# Editing a nanobody against an Aquirhabdus Hpt domain-containing protein

Target, an Hpt domain-containing protein from Aquirhabdus (possibly just one domain of it): MSISNNAQINELQSLLGKDGFQGFLSSYLNDSQSYMKTIQSAYEQNDNALGLTAVHSLKGEIANIGATELGTLCQKLEIEFKAGQLKNSDVIIQAIQDELQKVNSSLRELL

Starting nanobody (VHH): QVQLQESGGGLVQAGGSLRLSCAASGNTDSDGPVGWYRQAPGKEREFVAAILRGGITFYADSVKGRFTISRDNAKNTVYLQMNSLKPEDTAVYYCASRGRSYWGQGTQVTVSS

Computed backbone of the complex, before any changes:
């Protein structure tokens, strides 16, 4: 997946400048991995409240980078944690992990 | 399109405080990134602070610990609380949105020693 032609990324680069944007990316890459780990742990421990908080936070970070598919997946998982009905959560978590890896690999190229 | 209106500038003694407002109207992105910039006479416009989606904030080194950016999404307004003001903070302050595509007309801040 290419992020180079993304309106949200271009907006941040313009707004923050080069140094500010690189600072944002470094924080995002660290935070997104931390939230992903927490989501996986919350699912394994059947801790819906923790899972909801973590996926909500990840979704918020993703909104700044315009990763629409990843955002949609996070929304689906958020709904399942909120409802406590983890019918498709394992499949959704795997899809989030796969998509996050693709997105973050592309973003690392901008550092 | 988007219209931005800065307000809250004025004359203040060194060590004083001001709160600037950036009110947005029109086709707004109410949770979108907003930046504050300033321009002193004879200088280029420089970055001051930004607030991103999810409440993520960034500050120029010269204002860290003194300035705080915040947002009220219900009012489509971004604030810049400026404390411990110095004469070096004297400038016209501008807000911008959609990157730097939309600007307000600016509000003057003058800090006397």
């Amino acid at each position: 997946m290419s992020i180079s032609n993304n309106a949200q990324i271009n907006e941040l680069q313009s707004l923050l400048g080069k140094d500010g944007f690189q600072g944002f990316l470094s924080s995002y890459l660290n935070d997104s991995q931390s939230y992903m780990k927490t989501i996986q742990s919350a699912y394994e421990q059947n801790d819906n409240a923790l899972g909801l908080t973590a996926v909500h936070s990840l979704k918020g970070e993703i909104a700044n980078i315009g990763a629409t598919e990843l955002g949609t997946l996070c929304q689906k998982l958020e709904i399942e944690f909120k409802a406590g009905q983890l019918k498709n959560s394992d499949v959704i978590i795997q899809a989030i992990q796969d998509e996050l890896q693709k997105v973050n690999s592309s973003l690392r190229e901008l550092l | 399109q988007v219209q931005l209106q800065e307000s809250g500038g004025g004359l203040v003694q060194a060590g004083g405080s001001l709160r600037l407002s950036c009110a947005a109207s029109g086709n707004t992105d109410s949770d979108g990134p907003v930046g504050w910039y300033r321009q002193a006479p004879g200088k280029e416009r420089e970055f001051v602070a930004a607030i991103l989606r999810g409440g993520i904030t960034f500050y120029a080194d010269s204002v860290k610990g003194r300035f705080t950016i915040s947002r009220d999404n219900a009012k489509n307004t971004v604030y810049l609380q400026m404390n411990s003001l110095k004469p070096e903070d004297t400038a016209v302050y501008y807000c911008a949105s959609r990157g730097r595509s939309y600007w307000g007309q600016g509000t003057q801040v003058t800090v006397s020693s």

The site is a helical surface of the target, with Leu12, Leu15, Leu16 and Phe24 among polar residues such as Glu11, Ser14, Glu61 and Asn64. The starting nanobody meets it with all three CDR loops and with framework residues Tyr37 and Phe47.

All structures and binding outcomes here come from computation, and none has been measured. Each candidate is made by editing the best design so far and is compared with it. Numbering runs sequentially along each chain, without an antibody numbering scheme.

## L52F, G99A and R100L

Should L52F, G99A and R100L go into the next round?

Prediction: No; together they seem to undermine binding severely. Before the edits, Leu52 in CDR2 rests against the target's Leu12, Leu16 and Phe24. In CDR3, Gly99 only skims the surface, while Arg100 hydrogen-bonds with target Ser14. The candidate has no reliable modelled pose. A phenyl ring may crowd the space around position 52, but the three edits cannot be judged separately.

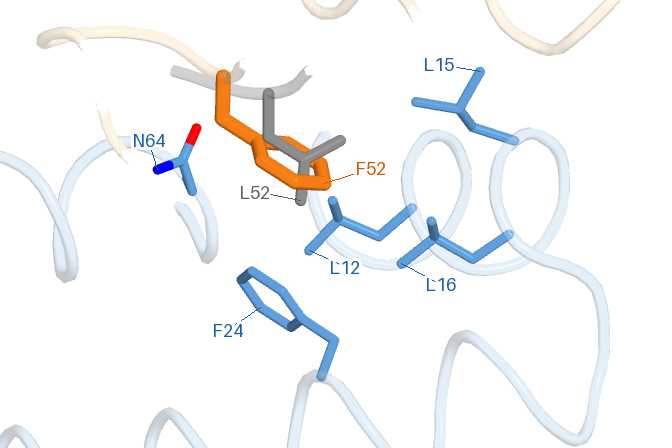
L52F near target Leu12, Leu16 and Phe24, with the old side chain in gray, the new one in orange and target residues in blue. Throughout, dashed lines are the polar contacts of just the one model drawn; the description keeps to bonds found in a majority of the models.

## A50D

Does the A50D candidate bind less well than the best design so far?

Prediction: Yes, far less well. Ala50 in CDR2 lies at the edge of contact with target Leu15 and Leu16, and with aspartate there, no dependable pose emerges. Burying a charge beside two leucines probably costs hydration that nothing repays.

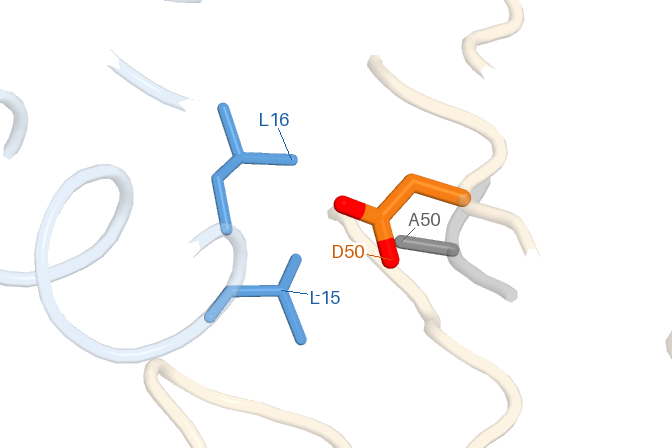
A50D beside target Leu15 and Leu16.

## R98K

How does the R98K candidate stack up on binding?

Prediction: Roughly level, so Arg98 stays. Arginine and lysine at this CDR3 position both just brush target Glu11. The edit preserves the positive charge and has little contact to disturb.

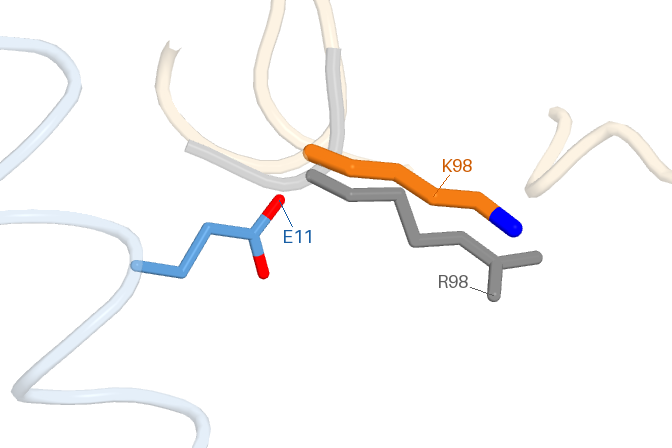
R98K near target Glu11.

## V34A

Should V34A be carried forward?

Prediction: No; it seems to weaken binding greatly. Valine and alanine at this CDR1 position both make only glancing contact with target Leu15. The binder even gains contacts, from Ala50 to target Leu15 and from the Gly99 backbone to target Ser14, so the interface does not explain the drop. Valine may help support the nanobody's own fold.

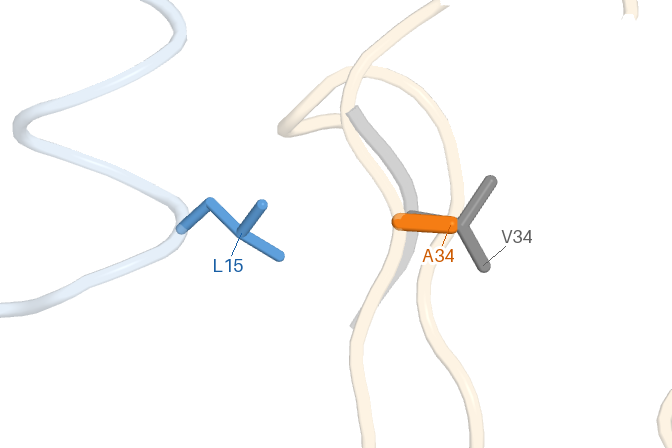
V34A near target Leu15.

## R53Y, I56G and R98H

Does the candidate with R53Y, I56G and R98H bind less well?

Prediction: Yes, by a wide margin. In CDR2, Tyr53 keeps arginine's packing on target Ala63 and Asn64 and its backbone hydrogen bond to Asn64. His98 stays marginal to target Glu11. Gly56, however, gives up isoleucine's contact with target Glu61, and binder Pro33 loses target Leu12. New contacts from binder Leu52 and Gly99 do not appear to compensate. The missing side chain at CDR2 position 56 is a plausible cause, though it is not tested alone.

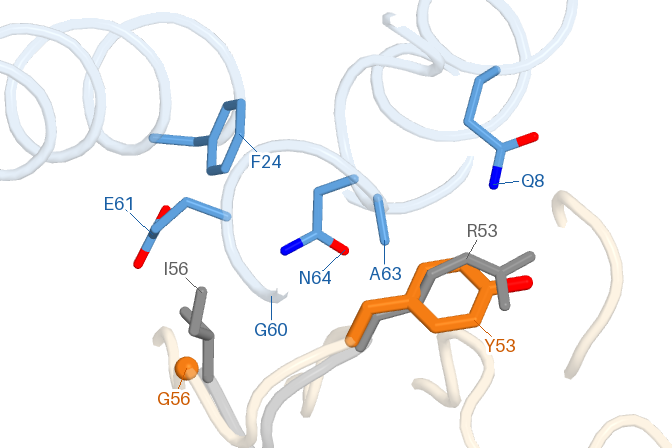
R53Y and I56G with target Phe24, Glu61, Ala63 and Asn64.

## P33V, L52S and G99S

How does the candidate with P33V, L52S and G99S compare on binding?

Prediction: Far behind, with no trustworthy pose. Pro33 in CDR1 ordinarily lies against target Glu11 and Leu12, and Leu52 covers the hydrophobic patch. Serine is probably too small and polar to replace that leucine, while removing proline and glycine could reshape two loops. Any of these may contribute.

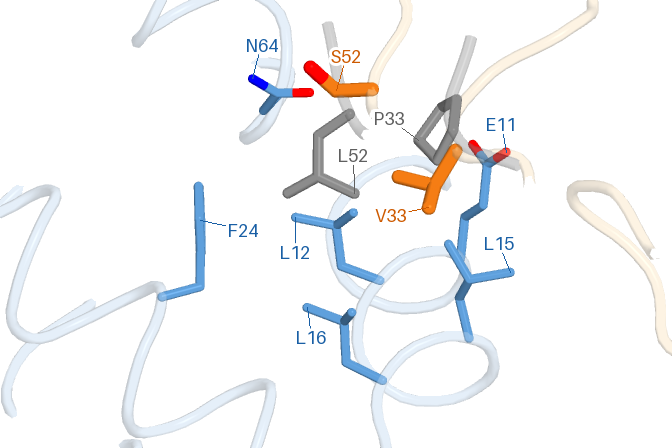
P33V and L52S, laid onto the earlier design's pose, near target Glu11, Leu12, Leu16 and Phe24.

## F58Q

Should F58Q go into the next round?

Prediction: Yes; it seems to boost binding, and this becomes the best design so far. Phe58 in CDR2 touches target Leu16, Gly23 and Phe24. Glutamine keeps Leu16 and Phe24 but drops Gly23, so added contact does not account for the gain. A slimmer, polar side chain may sit more comfortably against this helix, where glycines leave the backbone exposed.

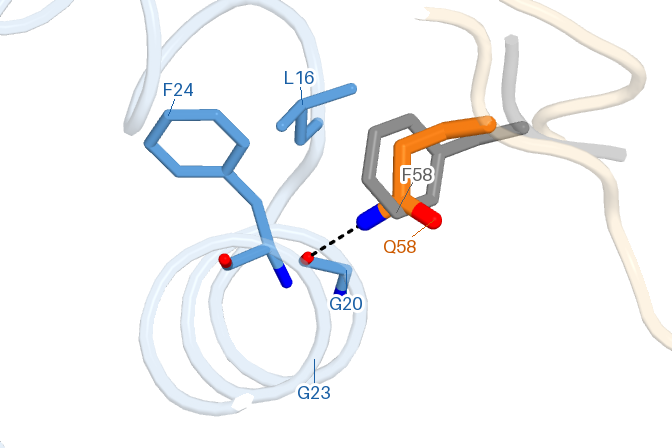
F58Q with target Leu16, Gly20, Gly23 and Phe24.

## G35F, I56M and G99R

Does adding G35F, I56M and G99R make binding weaker?

Prediction: No, it makes it stronger, and all three edits join Gln58 in the best design so far. Gly35 in CDR1 hardly reaches target Leu15, whereas phenylalanine spreads across Leu12, Leu15 and Leu16. Ile56 at this stage contacts target Phe24 and Glu61, and the longer methionine adds Ser27 and Tyr28. Binder Gln58 also gains a hydrogen bond to the backbone of target Gly23.

There are losses too. Arg99 makes no lasting contact, where glycine's backbone bonded to target Glu11. Binder Pro33 leaves target Glu11 and Leu12, and Arg100 loses a hydrogen bond to the target's Ser14 backbone. Wider hydrophobic coverage probably outweighs these, but this candidate cannot apportion the credit.

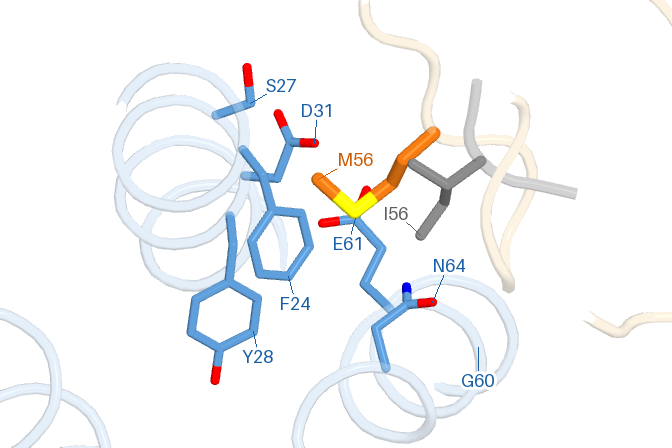
I56M with target Phe24, Ser27, Tyr28 and Glu61.

## F35Y, L52W and R98N

How does the candidate with F35Y, L52W and R98N stack up?

Prediction: A long way behind, and no convincing pose is found. Tyrosine adds a hydroxyl where Phe35 meets the target's leucines. Tryptophan adds considerable bulk where Leu52 fits against target Leu12 and Phe24. Asparagine shortens Arg98, which now packs against target Glu11 and Leu15. Crowding of the hydrophobic patch is a reasonable guess, with no single edit implicated.

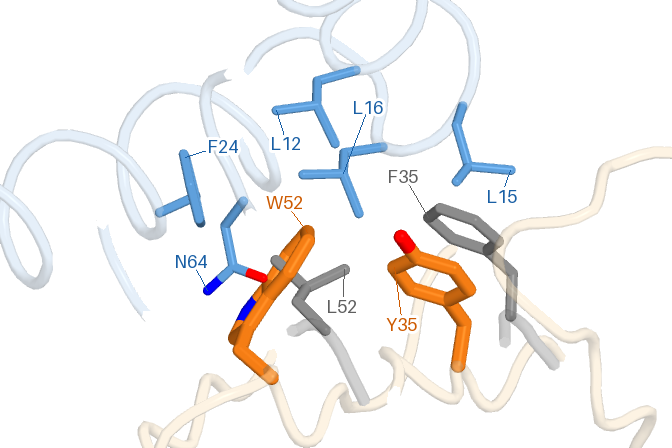
L52W and F35Y near target Leu12, Leu15, Leu16 and Phe24.

## F35Y, R53Q and G54R

Should F35Y, R53Q and G54R be adopted?

Prediction: No; they seem to damage binding badly, leaving the pose unresolved. The edits alter Phe35 over the target's leucines, Arg53 against target Ala63 and Asn64, and CDR2 Gly54 beside target Gly60 and Glu61. Both candidates containing Tyr35 fare poorly, which suggests that its hydroxyl is unwelcome, but each carries other suspect edits.

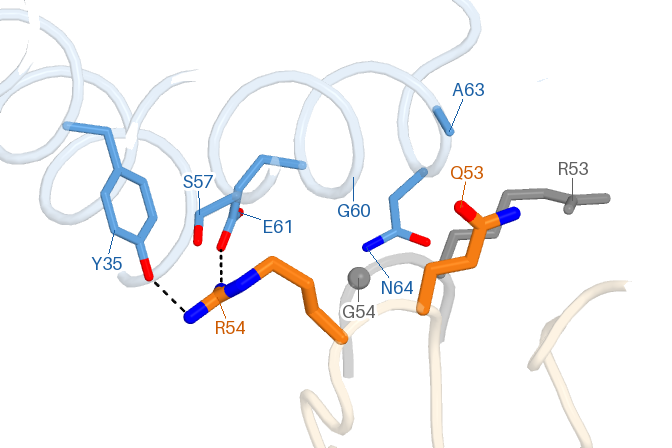
R53Q and G54R near target Gly60, Glu61, Ala63 and Asn64.

## M56I

Does the M56I candidate bind less well than the best design so far?

Prediction: Yes, much less well. Returning to isoleucine preserves contact with target Phe24 and Glu61 but loses Ser27 and Tyr28. This lone edit shows that Met56 matters to the modelled interface, probably because its long, unbranched chain reaches farther along the helix.

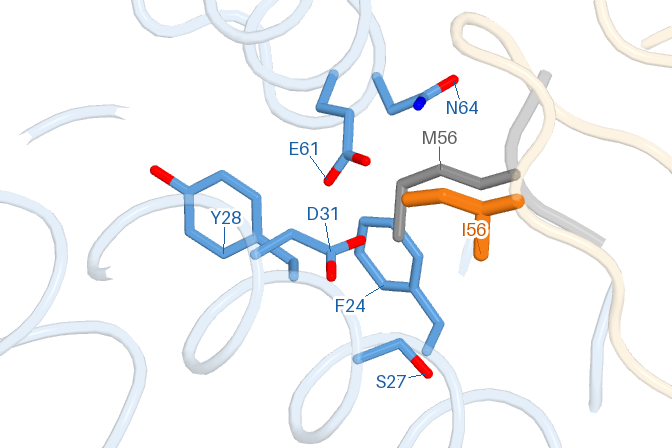
M56I with target Phe24, Ser27, Tyr28 and Glu61.

## F35L, M56L and R98K

Where does the candidate with F35L, M56L and R98K stand on binding?

Prediction: Far behind. Leu35 holds target Leu15 and Leu16 but misses Leu12. Leu56, like isoleucine, falls short of target Ser27 and Tyr28. Lys98 only grazes target Glu11 and Leu15, while binder Arg99 gains contact with target Ser14. Positions 35 and 56 remain hydrophobic, so reach and shape seem to matter, although their effects are not separated.

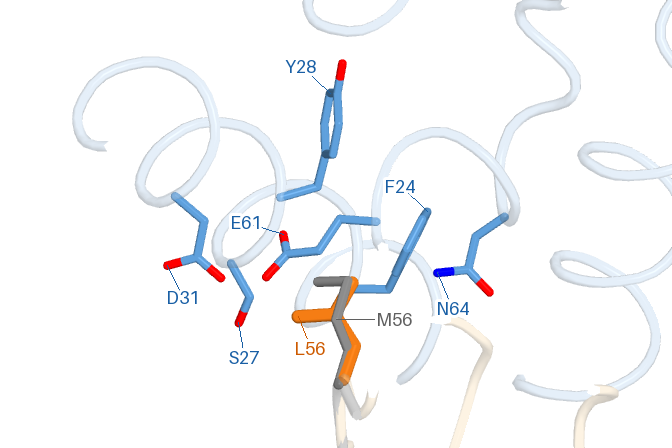
M56L with target Phe24, Ser27, Tyr28 and Glu61.

## G54Y

Should G54Y go forward?

Prediction: No; it seems to reduce binding sharply. Gly54 scarcely meets target Gly60 and Glu61. Tyrosine settles against Gly60, and binder Gln58 gains a hydrogen bond to the backbone of target Phe24, so the contacts leave the result unexplained. The CDR2 turn may need a backbone shape that glycine adopts most easily.

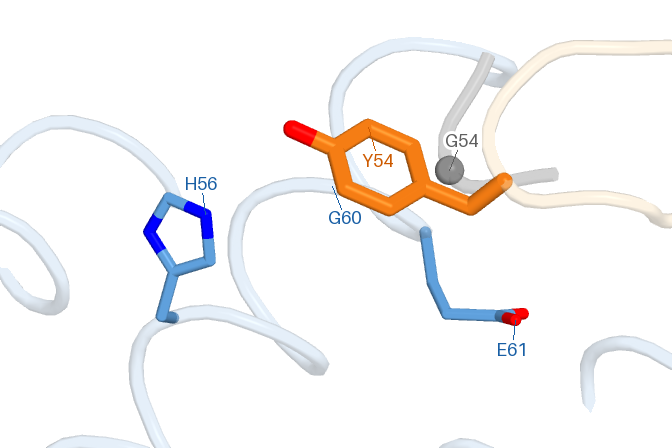
G54Y near target His56, Gly60 and Glu61.

## M56W

Does the M56W candidate bind less well?

Prediction: Yes, far less well, and it yields no reliable pose. Methionine can bend to follow target Phe24, Ser27, Tyr28 and Glu61, whereas tryptophan's broad, rigid rings probably cannot. Together with the isoleucine result, this points to a need for both length and flexibility.

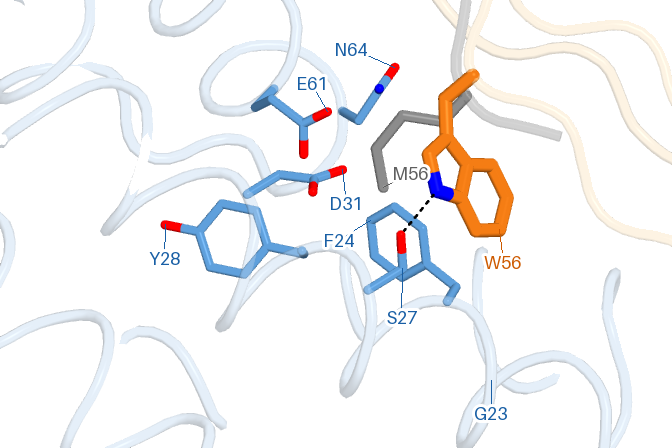
M56W near target Phe24, Ser27, Tyr28 and Glu61.

## A50S

How does the A50S candidate compare with the best design so far?

Prediction: Behind it. Serine, like alanine, makes only faint contact with target Leu16, but its neighbours rearrange. Binder Phe35 loses target Leu12, Gln58 exchanges its packing and hydrogen bond at target Gly23 for contact with Gly20, and Leu52 picks up target Asn64. As with aspartate, polarity seems to suit this spot poorly.

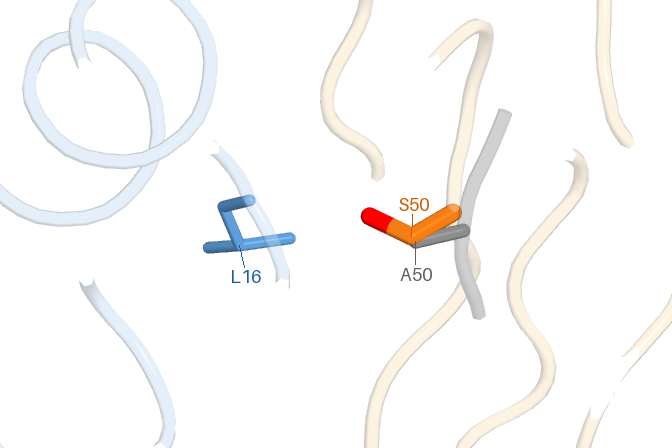
A50S beside target Leu16.

## R98G

Should R98G go into the next round?

Prediction: It is optional; binding seems unaffected, and Arg98 is retained. Glycine gives up most of arginine's packing against target Glu11 and Leu15. Since lysine was also tolerated on its own, this side chain and its charge appear to contribute little.

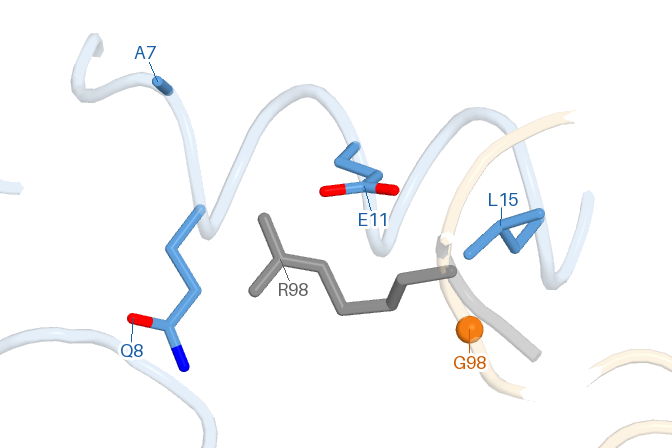
R98G near target Glu11 and Leu15.

## Q58T

Does the Q58T candidate bind less well than the best design so far?

Prediction: No, it binds better, and the edit is kept. Gln58 lies against target Gly23 and Phe24 and hydrogen-bonds to the Gly23 backbone. Threonine instead packs against target Leu16, Gly20 and Phe24, with hydrogen bonds to the backbone of Gly20 and Phe24. Its methyl and hydroxyl groups seem well matched to a spot that mixes greasy side chains with exposed backbone.

In the framework, Phe47 gains target Gly20 and Asp61 meets target Asp19, despite their like charges. Binder Phe35 loses target Leu12.

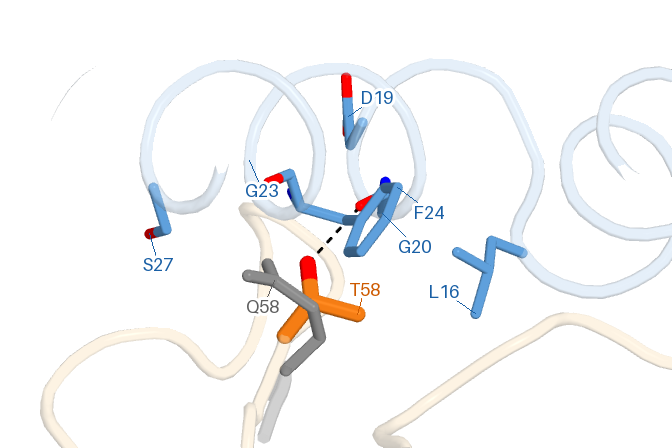
Q58T with target Leu16, Gly20, Gly23 and Phe24.

## The resulting design

The best design overall carries G35F, I56M, F58T and G99R. It has a confidently modelled interface and is predicted to bind far better than the starting nanobody.

Final sequence: QVQLQESGGGLVQAGGSLRLSCAASGNTDSDGPVFWYRQAPGKEREFVAAILRGGMTTYADSVKGRFTISRDNAKNTVYLQMNSLKPEDTAVYYCASRRRSYWGQGTQVTVSS

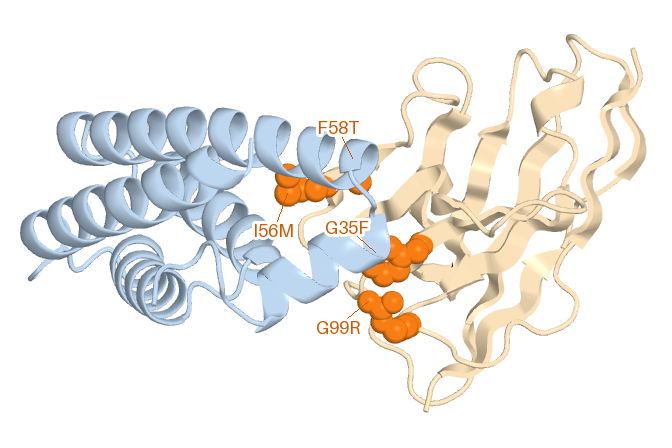
The final complex, with the target in pale blue, the binder in pale orange and side chains that differ from the start as orange spheres.

## What this target wants from a binder

The predictions favor close hydrophobic coverage of the target's Leu12, Leu15, Leu16 and Phe24. Binder Phe35, Phe47 and Leu52 supply it, although none is tested alone. The clearest preferences are in CDR2: a long, flexible methionine at 56 that reaches target Ser27 and Tyr28, and a compact threonine at 58 that both packs and bonds to the helix backbone.

Hydrogen bonds complete the modelled interface, from binder Tyr37 to the backbone of target Leu15, from the Arg53 backbone to target Asn64, and from Arg99 to target Ser14. Position 98 tolerates quite different side chains.

The predictions also favor keeping binder Val34, Ala50 and Gly54, however little they touch the target. They argue against polar residues at 50, tyrosine at 54, and shorter or bulkier residues at 56. Replacing Phe35 or Leu52 looks risky too, though that evidence comes only from combined edits.